# Substitutions in a minibinder against a Wenzhouxiangellaceae HPt domain-containing protein

The target is an HPt domain-containing protein from Wenzhouxiangellaceae.

Target sequence: MTKPLLCPSQLAEIRALEKVRPGFPEQMLALFGEAARESLDGCFGAWLSEDGPQLQSFAHRLKGTAASFGALELRQKAERLEIDAGRETPIERQRLTDIEQTIEATRQAYADWLSRT

Starting minibinder: SAADDAAEAKHKAMAQDWLDDAEKRGSSIAFQMALPQILLGYVTMRERLKDDPEKVKQVDETAGAMLDRLIAIIEKLGGEEDAELLADVKEFR

This is the structural model for those sequences.
Amino acid sequence: MTKPLLCPSQLAEIRALEKVRPGFPEQMLALFGEAARESLDGCFGAWLSEDGPQLQSFAHRLKGTAASFGALELRQKAERLEIDAGRETPIERQRLTDIEQTIEATRQAYADWLSRT
Amino acid sequence: SAADDAAEAKHKAMAQDWLDDAEKRGSSIAFQMALPQILLGYVTMRERLKDDPEKVKQVDETAGAMLDRLIAIIEKLGGEEDAELLADVKEFR
Repeated sequence: MTKPLLCPSQLAEIRALEKVRPGFPEQMLALFGEAARESLDGCFGAWLSEDGPQLQSFAHRLKGTAASFGALELRQKAERLEIDAGRETPIERQRLTDIEQTIEATRQAYADWLSRT
Repeated sequence: SAADDAAEAKHKAMAQDWLDDAEKRGSSIAFQMALPQILLGYVTMRERLKDDPEKVKQVDETAGAMLDRLIAIIEKLGGEEDAELLADVKEFR
């Protein structure tokens, strides 16, 4: 039951943005990278400060970014982090580094998809 | 249909979440994320509902209202660094 990194139907929706503005799907990839990095940096900062509510806030934003770009695996991990942060559950650094790796894999999958269109 | 209504509500909620974040934080990244989210919802739902002219009109009006809100947020809270984005949002409006 392995889900793909990117939702095919959302990728098709993003491709349709080319009709609105040539190069827009490429701009969305760049924006994904910037938005995801900002949220991840916020997650690390909140985690270091032991600020659960702030970690929850940044995880929520990462989840929203993932949802916007059809990043299924990233969305699931961000949602779980958001829930755990809200419960003040102890969170290991590995959770954040795993999310970081998932972000990079997602960016790469998006870039590969763009190169084939 | 019920599936179409659910998809429209999802896209609208996602765009509203970014607009809410932009209004709350006033950050350039939040402004930048709101525009593509509004347009993604617009393009997606316009295509999905293309055979229902009344629904297409509603999709156009919804996107317009969200773009107007984004413009107002950037004008109130944005700085000089947000001027290019503001121009882009107005162009799409």

Every structure and every effect on binding described here comes from computation, not experiment.

## Helix 2 and its neighbors

In the first trial, Q37Y/F92H is likely a setback. In the starting design, binder Gln37 on helix 2 hydrogen-bonds to target Ser68, and Phe92 on helix 4 rests against target Arg21. The variant cannot be placed reliably on the target, so neither substitution can be singled out.

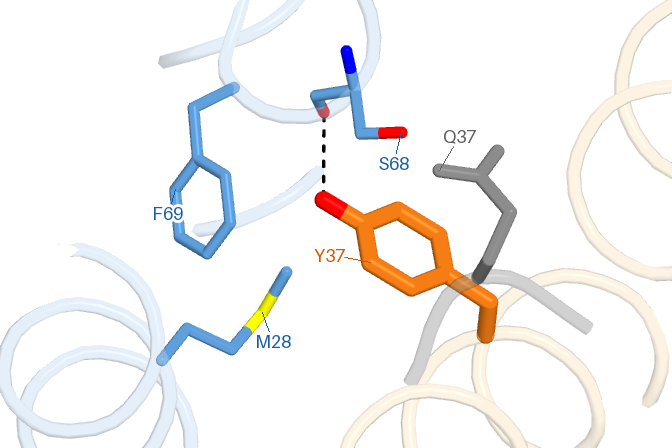
Q37Y near target Met28, Ser68 and Phe69, with the old side chain gray, the new one orange and target residues blue. Here and below, any dashes link polar atoms that lie close in one sampled model; a bond that most other predictions lack is treated as absent in the text.

I29E/L40H/V43Y/T44N is predicted to be unfavorable for binding. Along helix 2, Ile29 originally meets target Ala35 and Glu38, Leu40 and Val43 share target Leu17, and Thr44 touches target Glu13. No dependable arrangement emerges for the variant. Making so much of this face more polar may be the cause, and the starting design is kept.

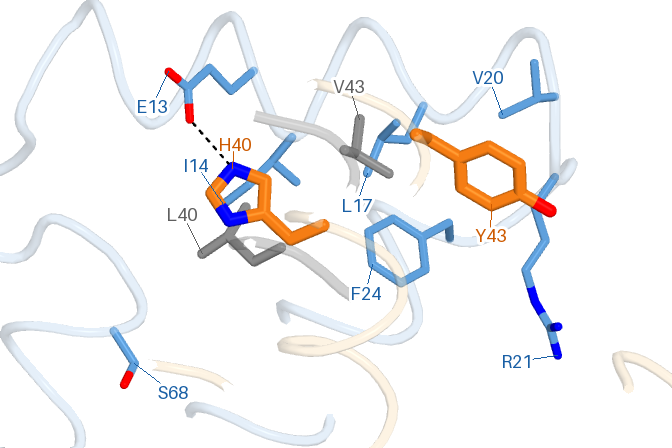
L40H and V43Y among target Glu13, Ile14, Leu17, Val20, Arg21, Phe24 and Ser68.

The D21S/M33Q/P36K/F92V variant is expected to bind about as tightly as the starting design. Binder Gln33 gives up methionine's contacts with target Ala35 and Phe69 but hydrogen-bonds to Thr65. Lys36 keeps proline's contacts with target Met28 and Leu31, reaches Phe69 and bonds to the Ser68 backbone. Ser21 and Val92 make little or no contact, and Gln37 loses its hydrogen bond. Gains and losses seem to cancel, and nothing is retained.

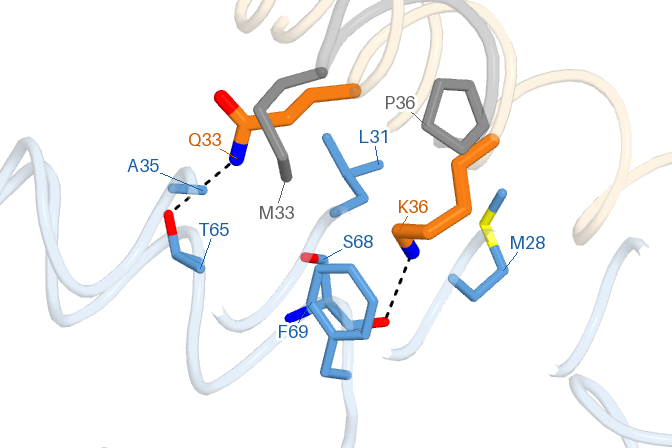
P36K and M33Q with target Met28, Leu31, Ala35, Thr65, Ser68 and Phe69.

In the P36F variant, the modelled interaction is strengthened. Proline in helix 2 touches target Met28 and Leu31, whereas the phenyl ring spreads across Ile14, Leu17, Met28, Ser68 and Phe69. It probably fills a largely hydrophobic patch that proline covers poorly, and removing a proline may also steady the helix. This variant becomes the working design.

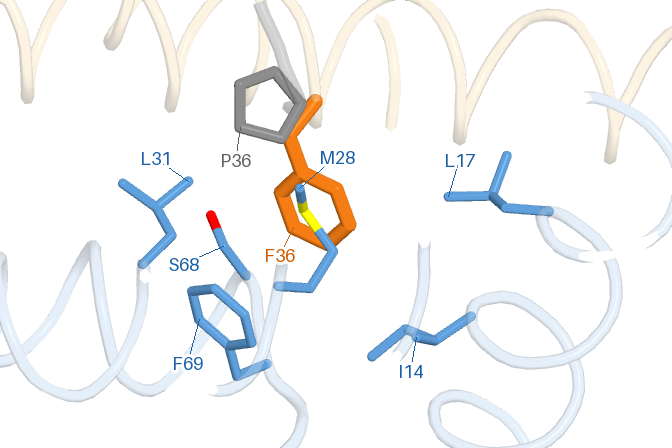
P36F with target Ile14, Leu17, Met28, Leu31, Ser68 and Phe69.

I29A/F36R is likely a severe setback. Binder Ile29 lies against target Glu34, Ala35 and Glu38, and Phe36 occupies the hydrophobic patch, but the variant has no trustworthy placement. Shrinking one side chain and charging the other could both matter. Since lysine was tolerated at position 36 in another combination, charge alone is an insufficient explanation.

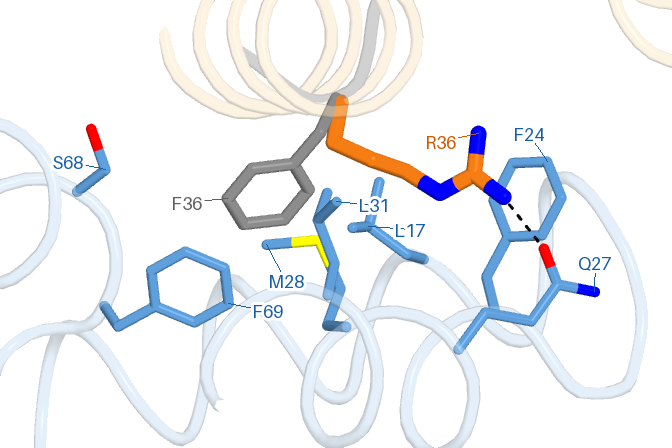
F36R near target Leu17, Phe24, Gln27, Met28, Leu31, Ser68 and Phe69.

## The polar margins of the interface

E47D is predicted to be neutral for binding. Neither glutamate nor aspartate at this position, far along helix 2, makes lasting contact with the target. Binder Val43 loses touch with target Leu17 at no evident cost, and Glu47 is kept.

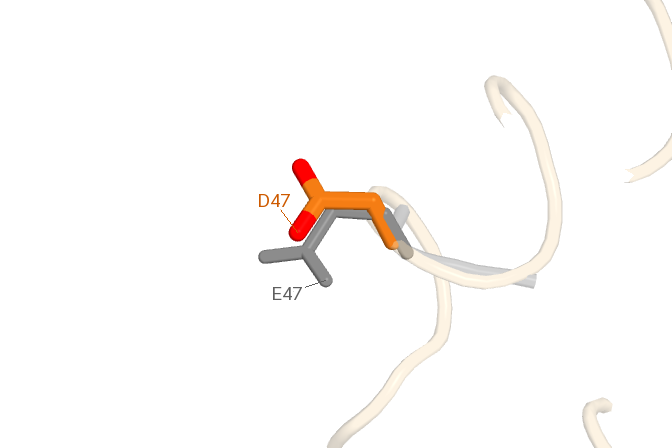
E47D, with no target residue close enough to be drawn.

The A15V/Q32K/L40K/D88R variant is predicted to bind more tightly than the working design. Binder Lys32 keeps glutamine's contact with target Leu31 and adds a salt bridge to Glu34. Lys40 trades leucine's contacts with target Ile14 and Leu17 for a salt bridge to Glu13 and hydrogen bonds to Gln10 and the Ser68 backbone. Arg88 replaces a salt bridge to target Arg21 with a like-charge contact, but hydrogen-bonds to Gln27, while position 15 stays out of contact. Pairing lysines with the target's glutamates plausibly helps, although no substitution is isolated. All four are carried forward.

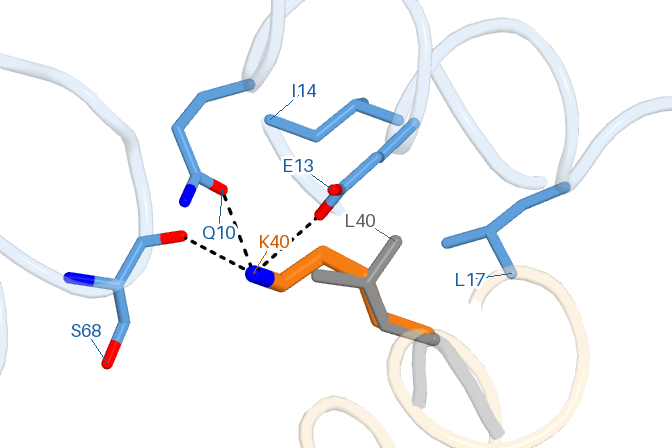
L40K with target Gln10, Glu13, Ile14, Leu17 and Ser68.

In the L39D/F92L variant, the modelled interaction is weakened. Binder Asp39 forms a salt bridge with target Arg21 but abandons leucine's contact with Phe24. Leu92 only grazes Arg21, where phenylalanine rested on target Val20, and Phe36 loses target Ile14 and Leu17. An exposed ion pair appears to be poor compensation for the lost nonpolar contact.

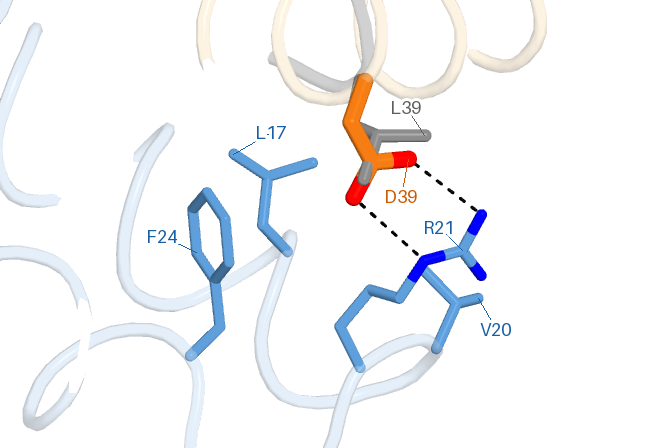
L39D near target Leu17, Val20, Arg21 and Phe24.

E47D, repeated on the current working design, is likely a wash. Binder position 47 again has no stable partner on the target, so shortening its side chain changes little and the substitution is not kept.

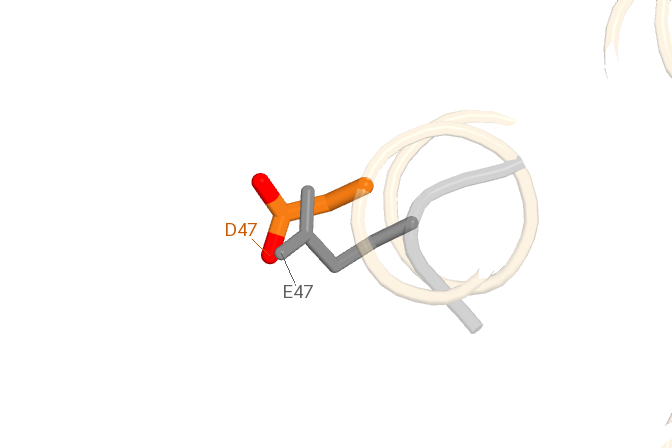
E47D in the working design, with no target residue near enough to show.

## The central face of helix 2

M33K/Q37H is predicted to be strongly unfavorable for binding. Binder Met33 sits against target Leu31, Ala35 and Phe69, and Gln37 hydrogen-bonds to Ser68. The variant finds no convincing position on the target. A neutral glutamine was tolerated at position 33, so a charge on that nonpolar surface may be the difficulty, but His37 could equally be responsible.

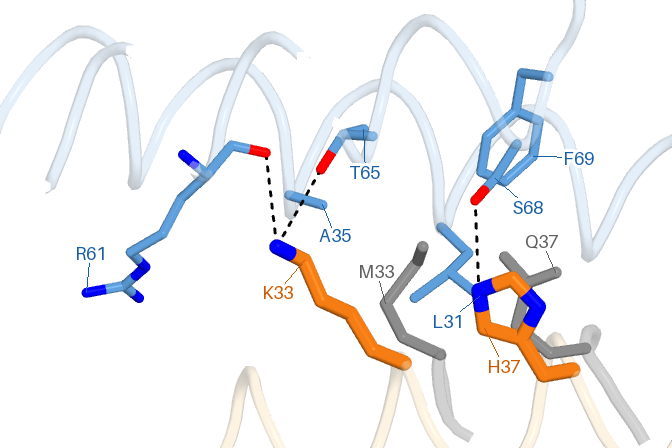
M33K and Q37H near target Leu31, Ala35, Arg61, Thr65, Ser68 and Phe69.

The L39E/F92Y variant is expected to bind far less tightly than the working design. Binder Glu39 keeps the contact with target Phe24 and pairs with Arg21, but Tyr92 loses Val20 and finds no other partner. The salt bridge from Lys40 to target Glu13 disappears, as does the hydrogen bond from Arg88 to target Gln27. Again, an acid at position 39 reaches Arg21 in a variant that gives up contacts elsewhere.

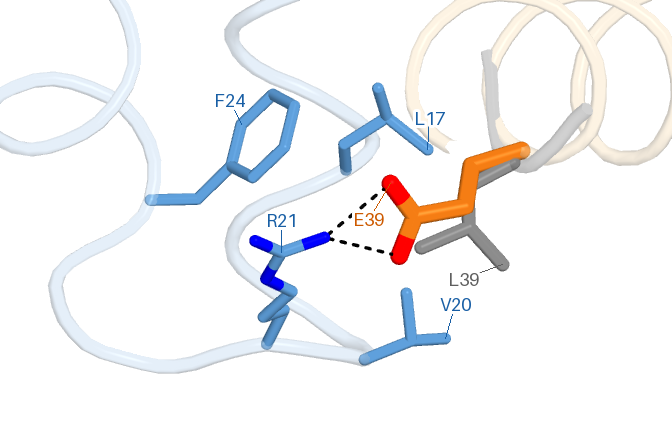
L39E near target Leu17, Val20, Arg21 and Phe24.

## Helix 1, the adjoining loop and the overall orientation

In the S27D/Y42H variant, the modelled interaction is strengthened. The binder's loop residue Ser27 only brushes target Glu38, and aspartate puts a like charge beside it. Position 42 on helix 2 stays clear of the target with either side chain. The contacts do not explain the gain, and both substitutions enter the working design.

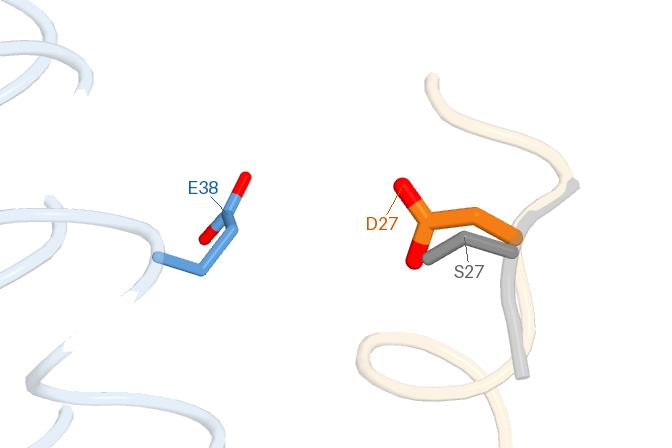
S27D beside target Glu38.

I29V/F36W/K40R/F92L is likely a major setback. Binder Val29 keeps target Ala35 but no longer reaches Glu34 or Glu38. Trp36 gains target Phe24 while losing Leu31 and Ser68. Arg40 preserves the salt bridge to target Glu13 without lysine's hydrogen bonds, and Leu92 moves from target Val20 and Phe24 to Arg21. Each substitution is chemically conservative, yet together they seem to spoil the fit.

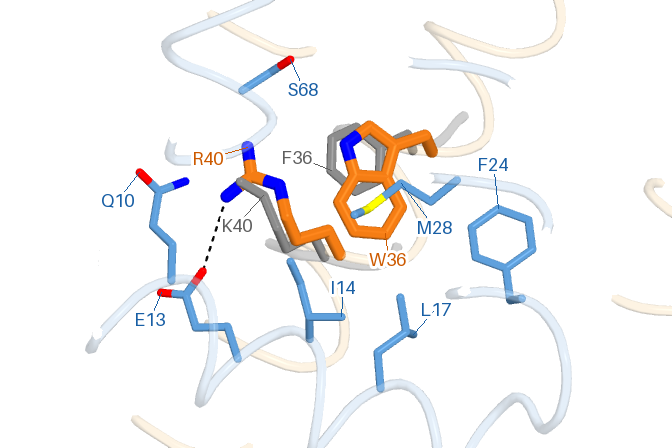
F36W and K40R with target Gln10, Glu13, Ile14, Leu17, Phe24, Met28 and Ser68.

W18K/E81K is predicted to be favorable for binding. Trp18 on helix 1 touches target Gly64, whereas neither new lysine holds a contact with the target. Instead the binder shifts. Its Asp27 leaves target Glu38 to form a salt bridge with Arg61, and Ile29 gains a backbone hydrogen bond to Glu38 and a contact with Ser39. The benefit probably comes from this new seating, perhaps permitted by removing the bulky tryptophan, though Lys81 on helix 4 may contribute. Both substitutions are retained.

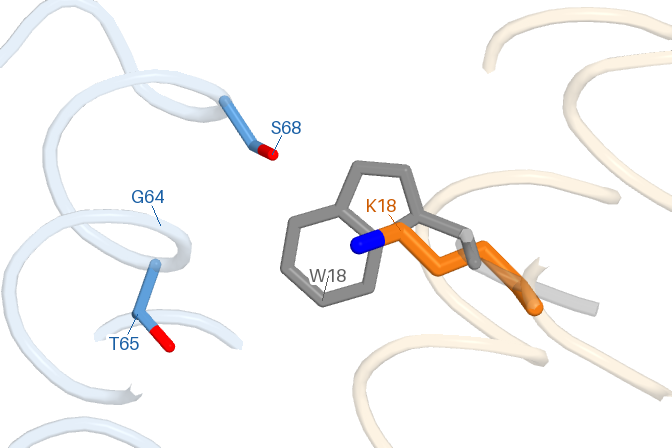
W18K near target Gly64, Thr65 and Ser68.

The K40E/R88Y variant is predicted to bind far less tightly than the working design. In the new seating, binder Lys40 lies against target Phe24 and Arg88 pairs with target Glu34. Glu40 hydrogen-bonds to target Gln10 but sits beside the like-charged Glu13, while Tyr88 exchanges the salt bridge for contacts with target Arg21 and Phe24. The binder moves, separating Asp27 from target Arg61. Removing positive charges that suit the target's glutamates is a plausible cause.

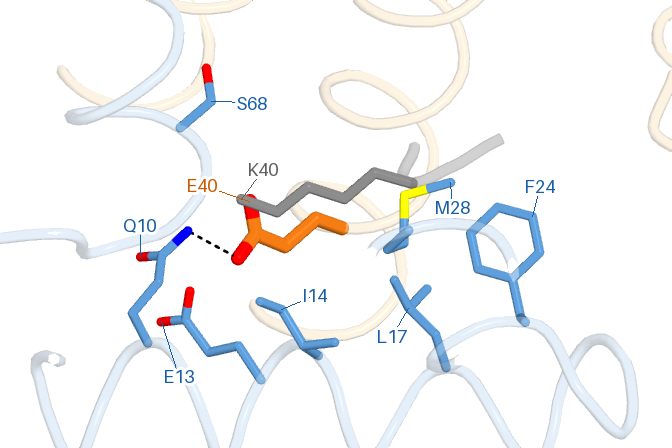
K40E with target Gln10, Glu13, Ile14, Leu17, Phe24, Met28 and Ser68.

In the D27S/A30S variant, the modelled interaction is greatly weakened. Binder Ser27 cannot replace aspartate's salt bridge to target Arg61, and Ser30 loses alanine's faint contact with the same residue. Along helix 2, Met33, Leu35 and Arg46 also lose contacts. The ion pair may help hold the whole helix in place, although A30S is not tested separately.

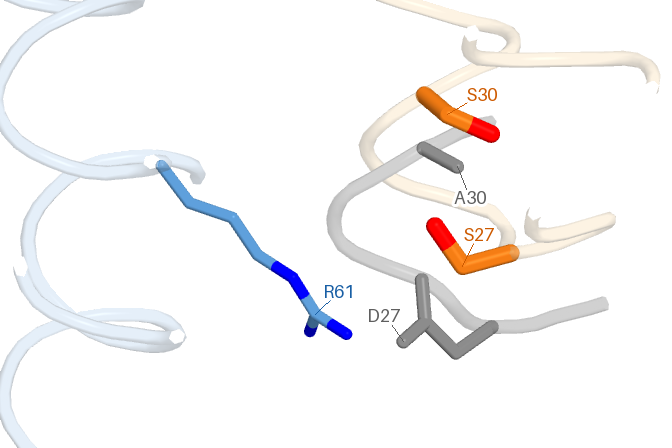
D27S and A30S near target Arg61.

## Side-chain shape along helix 2

F36Y is likely a setback. Tyrosine keeps the contacts with target Met28, Ser68 and Phe69 and adds a hydrogen bond to the Ser68 backbone, but loses Leu31. Binder Met33, Arg46 and Glu47 also give up contacts. Accommodating the hydroxyl apparently costs more in close packing than the hydrogen bond returns, and Phe36 stays.

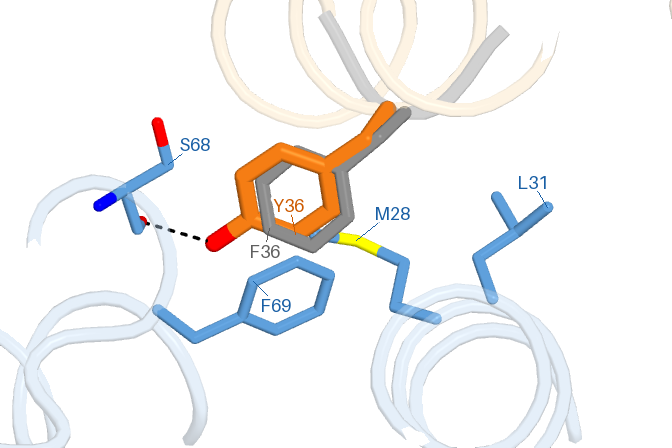
F36Y with target Met28, Leu31, Ser68 and Phe69.

L39I is predicted to be unfavorable for binding. Binder Leu39 touches target Met28, whereas isoleucine meets Phe24. The binder shifts, losing the Asp27 salt bridge and Ile29's backbone hydrogen bond. The two isomers are similarly hydrophobic, so shape probably matters here as well as nonpolar character.

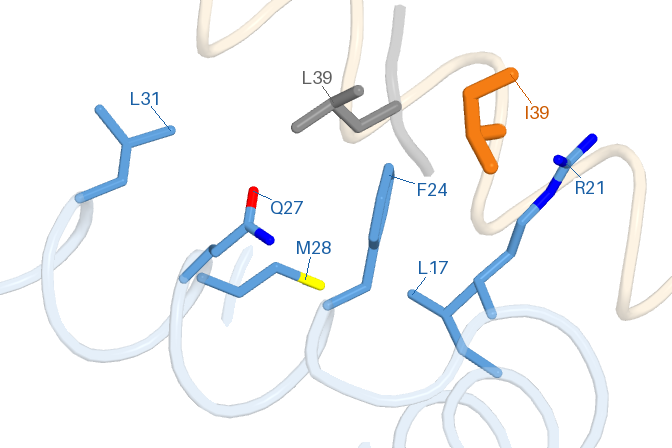
L39I near target Leu17, Arg21, Phe24, Gln27, Met28 and Leu31.

The S28H/V43I variant is expected to bind far less tightly than the working design. Binder Val43 nestles among target Leu17, Val20, Arg21 and Phe24, but the larger isoleucine keeps only Leu17 and Val20. His28 loses serine's slight contact with target Glu38. The binder again shifts and breaks the Asp27 salt bridge, and added bulk at either position could be responsible.

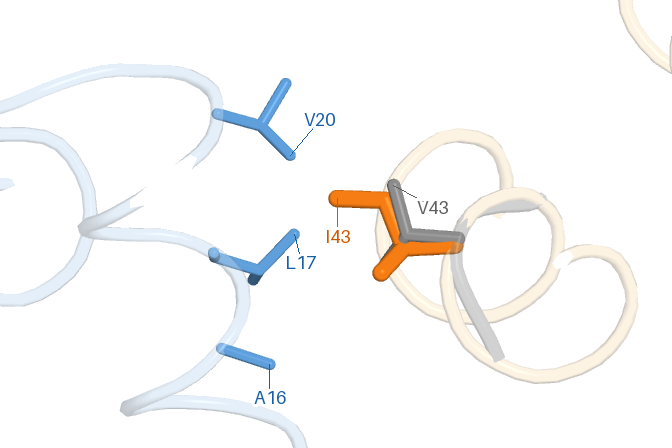
V43I with target Ala16, Leu17 and Val20, the old binder overlaid on the new pose.

## What the target asks of a binder

The best design combines P36F, A15V/Q32K/L40K/D88R, S27D/Y42H and W18K/E81K. It is predicted to bind far better than the starting design, with a confidently modelled interface.

Final sequence: SAADDAAEAKHKAMVQDKLDDAEKRGDSIAFKMALFQILKGHVTMRERLKDDPEKVKQVDETAGAMLDRLIAIIEKLGGEKDAELLARVKEFR

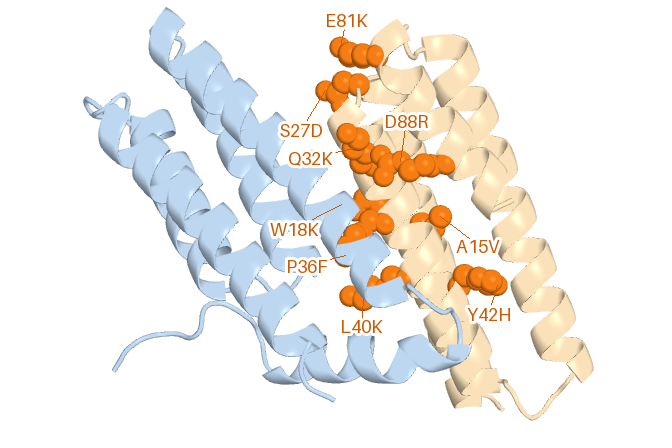
The final complex, with the target pale blue, the binder pale orange and side chains that differ from the start as orange spheres.

The predictions favor a closely fitted, nonpolar face on helix 2. The clearest preferences, each supported by single substitutions, are for phenylalanine at binder position 36, against target Met28, Leu31 and Phe69, and leucine at 39, against Met28. Evidence from combined substitutions supports keeping Ile29 near target Glu38 and Phe58, the compact Val43 near Leu17 and Val20, and an uncharged side chain such as methionine at 33.

Around this face, the predictions favor complementary charges: binder Asp27 opposite target Arg61, Lys32 opposite Glu34 and Glu38, and Arg88 opposite Glu34. Lysine is also the favored residue at 40, although it finally rests against target Phe24 without an ion pair. Binder Glu47 reaches target Lys19 in the final model, so the earlier indifference to aspartate there may no longer hold.

The predictions argue against tyrosine at 36 and isoleucine at 39. With less certainty, they also disfavor acids at 39 or 40, smaller residues at 29, aromatic rings at 37, and extra bulk at 36 or 43. An added hydrogen bond or salt bridge is not expected to help if it disturbs the seating of helix 2.